# Designing a nanobody against a DUF4160 protein

The target is a DUF4160 domain-containing protein from Bacteroidota.

Target sequence: MNSSRIVISDGTYFYTSHTSKARTTCTDELLMPKIYEYLGYVLFIYTDDHMPIHVHVQYAEYESKVELHFEDEVLTLKVRKIRGVKLLPASNQKEINRFIENYAQGIVDKWVKIHVLKTKVKNEKITKKM

Starting nanobody, numbered sequentially along the chain: QVQLVESGGGLVQAGGSLRLSCAASGFDYDIYFMRWYRQAPGKEREWVAAILDFFNITYYADSVKGRFTISRDNAKNTVYLQMNSLKPEDTAVYYCNVIIDDSIGGYEDYWGQGTQVTVSA

Folding the sequences together gives this model.
Amino acid sequence: MNSSRIVISDGTYFYTSHTSKARTTCTDELLMPKIYEYLGYVLFIYTDDHMPIHVHVQYAEYESKVELHFEDEVLTLKVRKIRGVKLLPASNQKEINRFIENYAQGIVDKWVKIHVLKTKVKNEKITKKM
Amino acid sequence: QVQLVESGGGLVQAGGSLRLSCAASGFDYDIYFMRWYRQAPGKEREWVAAILDFFNITYYADSVKGRFTISRDNAKNTVYLQMNSLKPEDTAVYYCNVIIDDSIGGYEDYWGQGTQVTVSA
């Protein structure tokens, strides 16, 4: 068994998912902590991702990746496709994009906690419509 | 070439203060993230503080909260670490780290050479 990348905080490990027989493979239930739940949307961050800052959004069978870009003091969201997964329908994506813009500071804080501070984040359930 | 130059290290008695500076140059893009790390002899490099300029948010390791303050000069690509109430366990080489969006889809982190901080009992 080859060693894998380990990020240690209070007994929590981060591993890559199973990929190929030529690499160290592990499954870790903490690979994608939830950060927000909003009107049936689940926002989560993969712990093995890097820049740009981004969040994954799951809604029913759909999933999209939303990158947060900070250029010229402006926040711009870029929606990215994930191979093998259907993108959110346009109306749902528009709705969650408004949420992401309103919660951008919180999303970034949780991203920093996960990737820079290597600490746990809490999931927050938001019931107030944007 | 991207250059990071740390300064402000030195020898100080316990309870004293130092102010570290990190000047970043050699790029045309906005700095996304500025961070301070430190490495004591025989230990692994550890994170100390970070600043995300867009939201003016600062972050600190538990071991330095209330004693250290990270700040940035918005008109310059310079980050500061004000270190107060220094303890011997703060003795380390302090490194500046920046993350730059290079506009071609890549993000790169860059490290300075480090500045020595020594806190005597």
């Amino acid at each position: 068994m080859n060693s894998s990348r380990i990020v240690i905080s209070d007994g929590t490990y981060f591993y890559t998912s199973h990929t190929s027989k030529a690499r160290t493979t592990c499954t870790d239930e903490l690979l994608m902590p939830k950060i927000y739940e909003y009107l049936g949307y689940v926002l989560f961050i993969y712990t093995d991702d890097h820049m740009p800052i981004h969040v994954h959004v799951q809604y029913a069978e759909y999933e999209s990746k939303v990158e947060l870009h900070f250029e010229d003091e402006v926040l711009t969201l870029k929606v990215r496709k994930i191979r093998g997964v259907k993108l959110l329908p346009a109306s749902n994506q528009k709705e969650i994009n408004r949420f992401i813009e309103n919660y951008a500071q919180g999303i970034v804080d949780k991203w920093v906690k996960i990737h820079v501070l290597k600490t746990k984040v809490k999931n927050e359930k938001i019931t107030k419509k944007m | 070439q991207v250059q990071l130059v740390e300064s402000g290290g030195g020898l100080v008695q316990a309870g004293g203060s130092l102010r570290l500076s990190c000047a970043a140059s050699g790029f045309d893009y906005d700095i996304y993230f500025m961070r301070w790390y430190r490495q004591a002899p025989g230990k692994e490099r550890e994170w100390v503080a970070a600043i995300l300029d867009f939201f003016n948010i600062t972050y600190y390791a538990d071991s330095v909260k209330g004693r250290f303050t990270i700040s940035r000069d918005n008109a310059k690509n310079t980050v500061y670490l004000q270190m107060n109430s220094l303890k011997p366990e703060d003795t380390a080489v302090y490194y500046c780290n920046v993350i730059i969006d290079d506009s071609i889809g890549g993000y790169e982190d860059y490290w300075g050479q480090g500045t020595q901080v020594t806190v005597s009992a």

All structures and effects on binding described here are predicted by computation, and none has been measured.

## CDR2 position 54 and the other binding loops

Trial 1 makes two mutations in the binder, F54W and I104R. Phe54, in CDR2, rests against the target's Phe70, Glu73, Val74 and Leu75, while Ile104, in CDR3, has no consistent partner. The pair is computed to be unfavorable, so the starting design remains the parent, the best design so far on which each trial builds. The variant cannot be placed reliably on the target, and this trial alone cannot say which mutation is responsible.

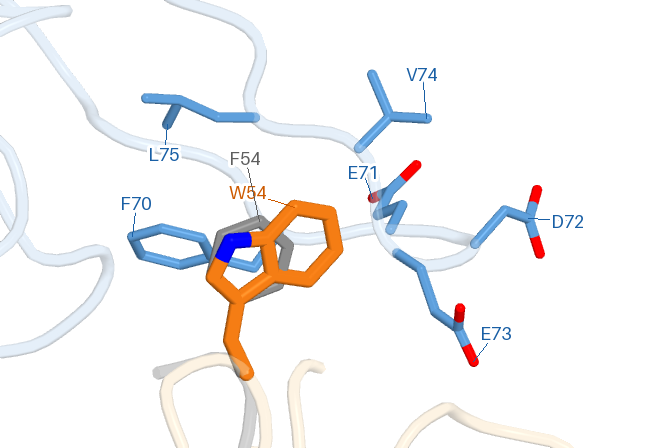
F54W, with the variant laid onto the parent's pose, showing the old side chain in gray, the new one in orange and target residues Phe70 through Leu75 in blue. In every panel, a dashed line is a polar contact in that particular model; only those that persist from model to model count as bonds in the text.

Trial 2 combines F54K with Y107L. It replaces both the ring beside the target's Phe70 and a CDR3 tyrosine that lies against the target's Met51 and Pro52. The result is a predicted loss, and the parent stays. No dependable binding geometry emerges. A charged lysine may suit the largely nonpolar surroundings of position 54 poorly, and leucine offers less surface than tyrosine, but the two effects cannot be separated.

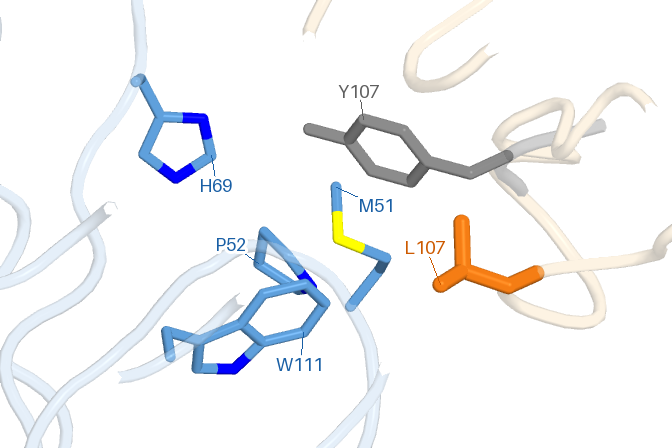
Y107L, shown with target residues Met51, Pro52, His69 and Trp111.

Trial 3 makes F54W alone, enlarging the ring that meets the target's Phe70, Glu73, Val74 and Leu75. The mutation is predicted to be harmful and is not kept. The pose is again uncertain, although one inference is that the bulkier indole does not fit the interface as this parent presents it.

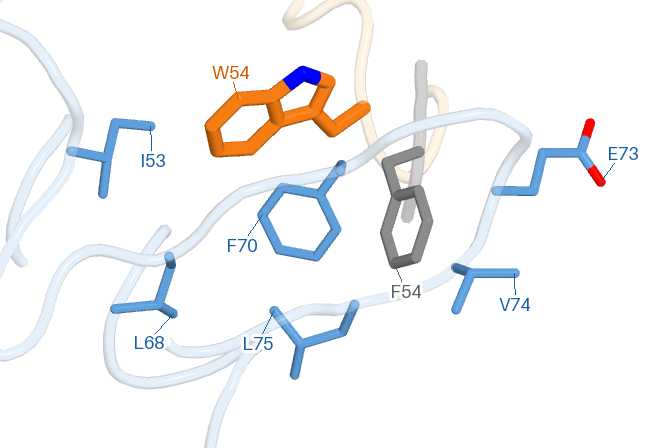
F54W among target residues Ile53, Leu68, Phe70, Glu73, Val74 and Leu75.

Trial 4 isolates I104R, at the CDR3 position that lacks a regular contact. It is predicted to be harmless but brings no advantage, and the parent is unchanged. The variant's placement is too uncertain to assign contacts. Together with trial 3, the result points to tryptophan as the likely cause of the loss in trial 1.

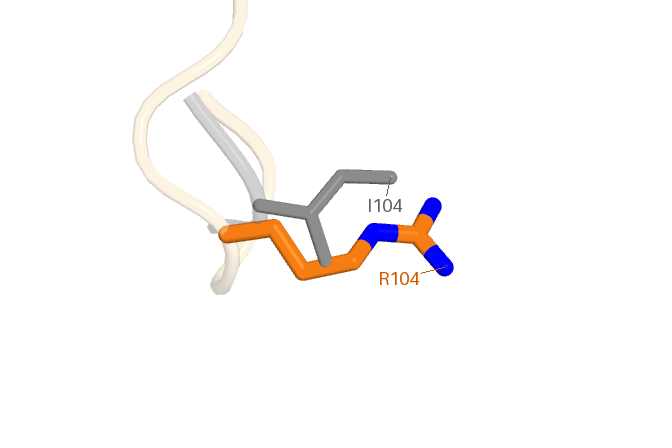
I104R, with the variant laid onto the parent's pose and no target residue near enough to draw.

Trial 5 pairs R35I with F54W. Arg35, in CDR1, only grazes the target's Val116, and Phe54 has its original contacts around the target's Phe70. This combination is computed to be favorable and becomes the parent.

Ile35 now sits against Val116, and Trp54 meets the target's Ile53, Leu68, His69, Phe70 and Val108. The binder shifts, so that its Tyr32, Leu52 and Ile99 give up their packing with the target's Phe70, Val108 and Met51, respectively. Since only R35I separates this variant from trial 3, it is what turns the outcome around. Plausibly, replacing a long, charged side chain with a compact hydrophobic one beside Val116 allows an orientation with room for tryptophan. R35I is not tested alone, so whether Trp54 adds anything is unknown.

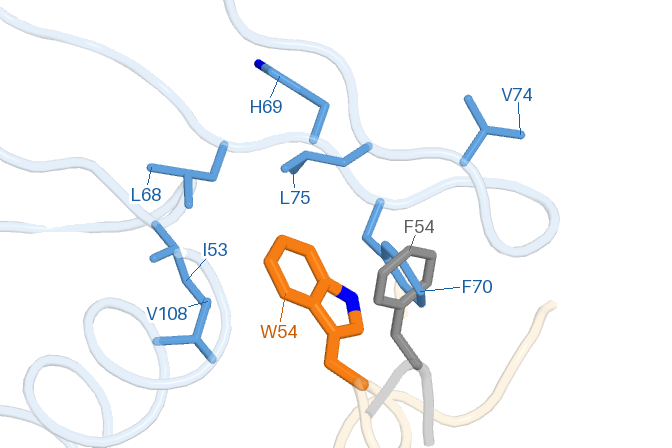
F54W with target residues Ile53, Leu68, His69, Phe70, Val74, Leu75 and Val108.

Trial 6 applies I104R to the new parent, where Ile104 still has no lasting contact. The predicted effect is neutral, and the mutation is set aside. Although the pose moves, arginine finds no regular partner either, which may explain why the added charge matters so little.

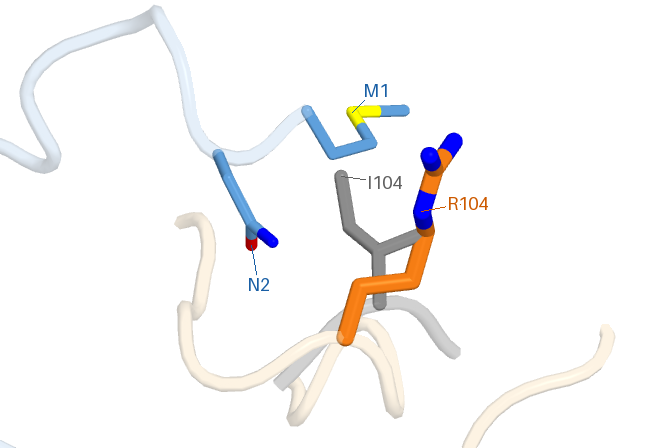
I104R near the target's Met1 and Asn2, with the parent laid onto the new pose.

## CDR2 against the helical surface

Trial 7 introduces L52R in CDR2, where Leu52 lightly brushes the target's Val108 and Val112. A large predicted loss follows, and leucine is retained. The variant has no trustworthy pose, but a likely difficulty is fitting a long, charged side chain beside two valines, which cannot replace the water it would shed. A residue with little contact can still occupy a demanding site.

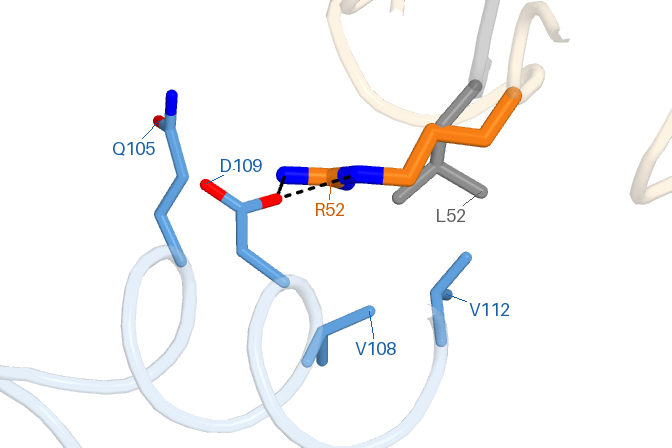
L52R beside target residues Gln105, Val108, Asp109 and Val112.

Trial 8 makes Y59H, also in CDR2. Tyr59 forms a hydrogen bond with the target's Asp109 and lies along Val112, Lys113 and Leu117. The mutation is computed to be unfavorable and is dropped. Histidine keeps the hydrogen bond and the contacts with Lys113 and Leu117, but loses Val112. The pose also changes, drawing the binder's Trp54 away from the target's Ile53, Leu68 and His69. Tyrosine's larger ring therefore seems to matter in addition to its hydrogen bond.

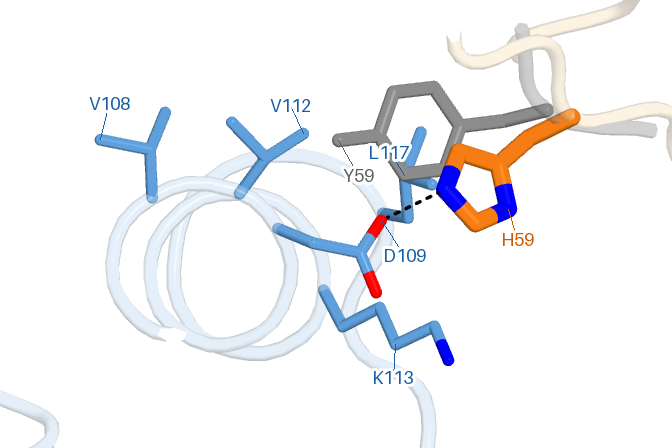
Y59H with target residues Val108, Asp109, Val112, Lys113 and Leu117.

## CDR3 and the adjoining CDR1 surface

Trial 9 shortens a CDR3 side chain by one carbon with I99V. In this parent, Ile99 makes no sustained contact with the target. The prediction is essentially unchanged, so isoleucine stays. In a shifted pose, Val99 just reaches the target's Ile8, apparently too lightly to make a difference.

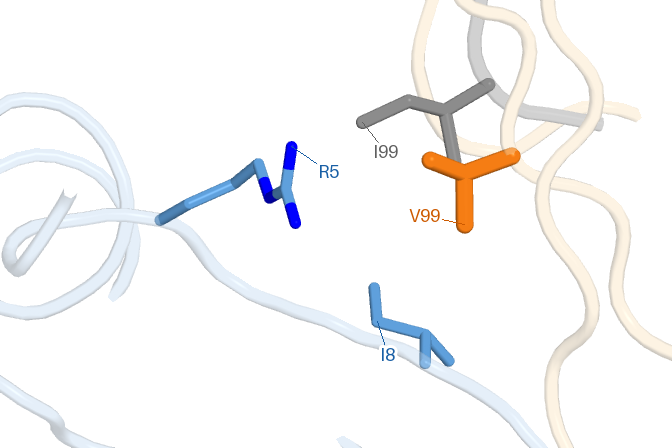
I99V, shown with the target's Arg5 and Ile8.

Trial 10 makes D101L, replacing a CDR3 aspartate that has no stable partner in the parent. The mutation is predicted to be helpful and is carried forward. Leu101 settles against the target's Ile53. As the binder repositions, its Ile99 gains contact with the target's Val116, while its Tyr32 leaves Met51 and its Trp54 leaves Ile53. The likely benefit is that leucine can bury nonpolar surface where a carboxylate would favor staying in water.

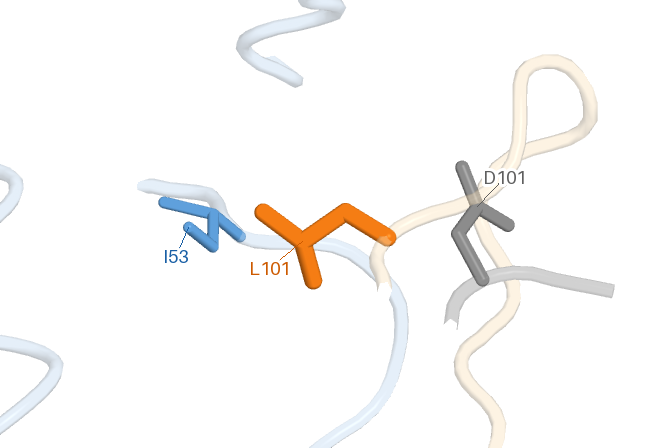
D101L next to the target's Ile53.

Trial 11 tests I104R in the parent carrying Leu101, with Ile104 still free of persistent contacts. Neither a gain nor a loss is predicted, and the parent stands. Arg104 also remains unengaged. Elsewhere, the binder's Trp54 regains the target's Ile53, and its Tyr59 loses packing with Asp109. Position 104 appears to lie outside the working interface.

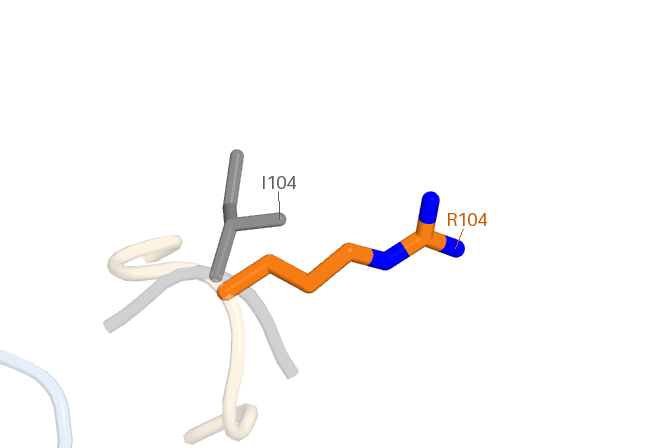
I104R, with the parent laid onto the new pose and no target residue close enough to show.

Trial 12 combines F33E in CDR1 with I99Y in CDR3. Phe33 contacts the target's Val112, and Ile99 contacts the nearby Val116. The pair is computed to be strongly unfavorable and is discarded. Without a reliable pose, the explanation is tentative: glutamate may bring an unpaired charge to a hydrophobic surface, and tyrosine may crowd a space that accommodates isoleucine. Either mutation, or both, could be responsible.

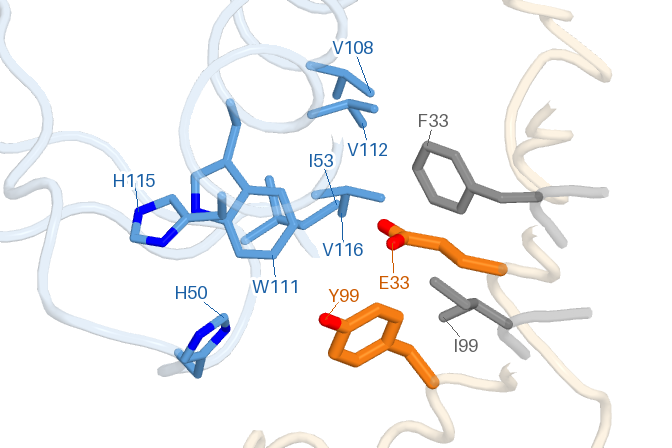
F33E and I99Y with target residues His50, Ile53, Val108, Trp111, Val112, His115 and Val116.

## Loop contacts around the target's Gln105 and Trp111

Trial 13 makes Y29S and I57W. Tyr29, in CDR1, has no regular contact, whereas Ile57, in CDR2, leans on the target's Gln105. Together they give a predicted loss, and neither is kept. Ser29 stays unengaged and Trp57 reaches both Gln105 and Val108, but the binder's Phe55 loses its contacts with the target's Ala104, Gln105 and Val108. The tryptophan may displace a useful neighbor, although an effect of Y29S cannot be excluded.

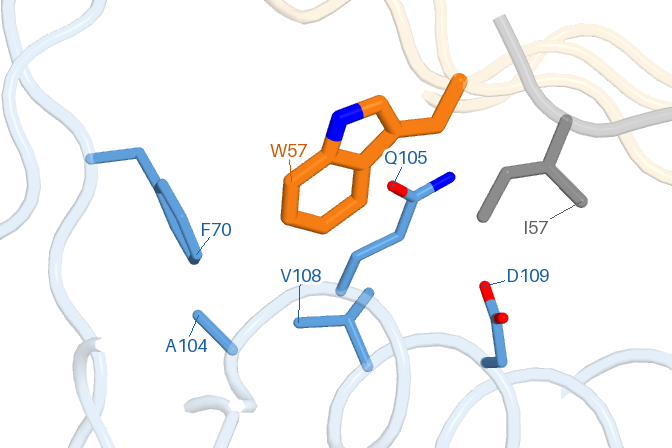
I57W with target residues Phe70, Ala104, Gln105, Val108 and Asp109.

Trial 14 adds a methyl group to CDR3 with G105A. The binder's Gly105 makes only glancing contact with the target's Met51 and Pro52. The outcome is a large predicted gain, and this variant becomes the parent.

Ala105 itself has no consistent contact with the target. Elsewhere, the binder's Leu101 gains the target's Trp111, and its Asp30 forms a hydrogen bond to the backbone of the target's Asp72, although this brings two negative charges close together. These contacts do not fully explain the size of the gain. Because alanine permits fewer backbone conformations than glycine, it may hold CDR3 in a shape that suits the target.

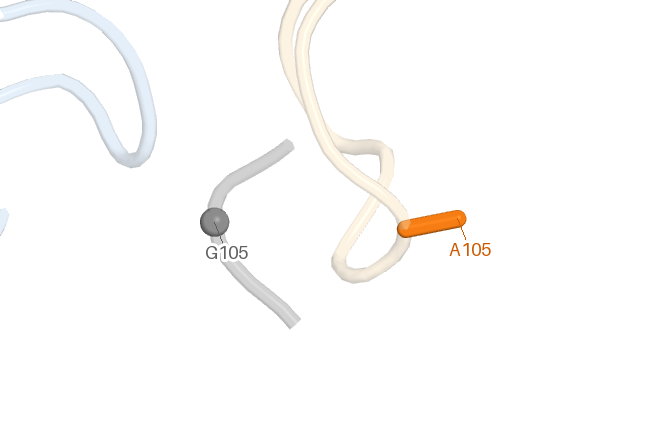
G105A, with the parent laid onto the new pose and no target residue within drawing range.

Trial 15 combines F55Y and L101F. Phe55, in CDR2, nestles among the target's Phe70, Ala104, Gln105 and Val108, while Leu101 touches its Ile53 and Trp111. The pair is predicted to be very harmful, and the parent is retained. Both new side chains keep the same partners, and the binder's Tyr59 loses its packing with Asp109, so the contacts explain little of so large a loss. A buried hydroxyl at position 55 or an awkwardly fitting ring at 101 could be costly, but neither mutation is tested alone.

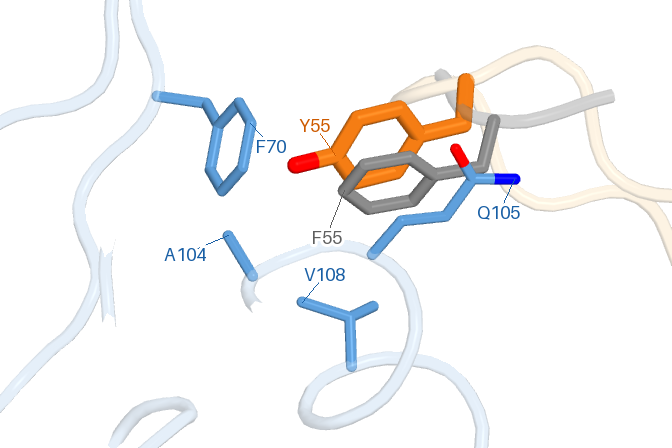
F55Y among target residues Phe70, Ala104, Gln105 and Val108.

## The interface as a whole

The best design is that of trial 14, which carries R35I, F54W, D101L and G105A and represents a large predicted gain over the start. Its interface is modelled with confidence.

Final sequence: QVQLVESGGGLVQAGGSLRLSCAASGFDYDIYFMIWYRQAPGKEREWVAAILDWFNITYYADSVKGRFTISRDNAKNTVYLQMNSLKPEDTAVYYCNVIILDSIAGYEDYWGQGTQVTVSA

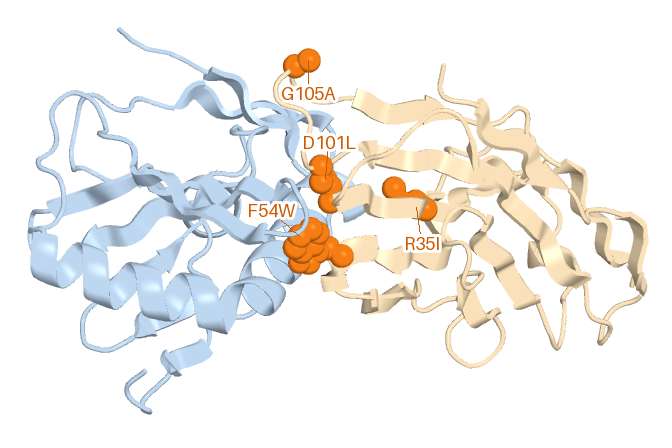
The whole final complex, with the target in pale blue, the binder in pale orange and the side chains that differ from the start as orange spheres.

The predictions favor a largely hydrophobic binding face with a few hydrogen bonds. In CDR2, Trp54 ends up against the target's Phe70, Glu73 and Val74, Phe55 bridges Phe70 and the helical surface around Val108, and Ile57 rests on Gln105. Tyr59 supplies both a broad ring and a hydrogen bond to the target's Asp109. The binder's Phe33 and Ile99 cover the patch formed by Val112, Val116 and Leu117, while its framework Trp47 and CDR1 Asp30 form hydrogen bonds to the target's backbone at Leu117 and Asp72, respectively.

Aliphatic side chains are favored over the original charged ones at binder positions 35 and 101, and tryptophan at 54 features in a predicted gain only alongside Ile35. In CDR3, alanine is preferred to glycine at 105, whereas isoleucine and arginine serve about equally at 104. The predictions argue against arginine at 52 and the smaller histidine ring at 59. Less certainly, because these mutations come in pairs, they also discourage charge at 33 or 54, a hydroxyl on the ring at 55, and bulky aromatic replacements at 57, 99 or 101.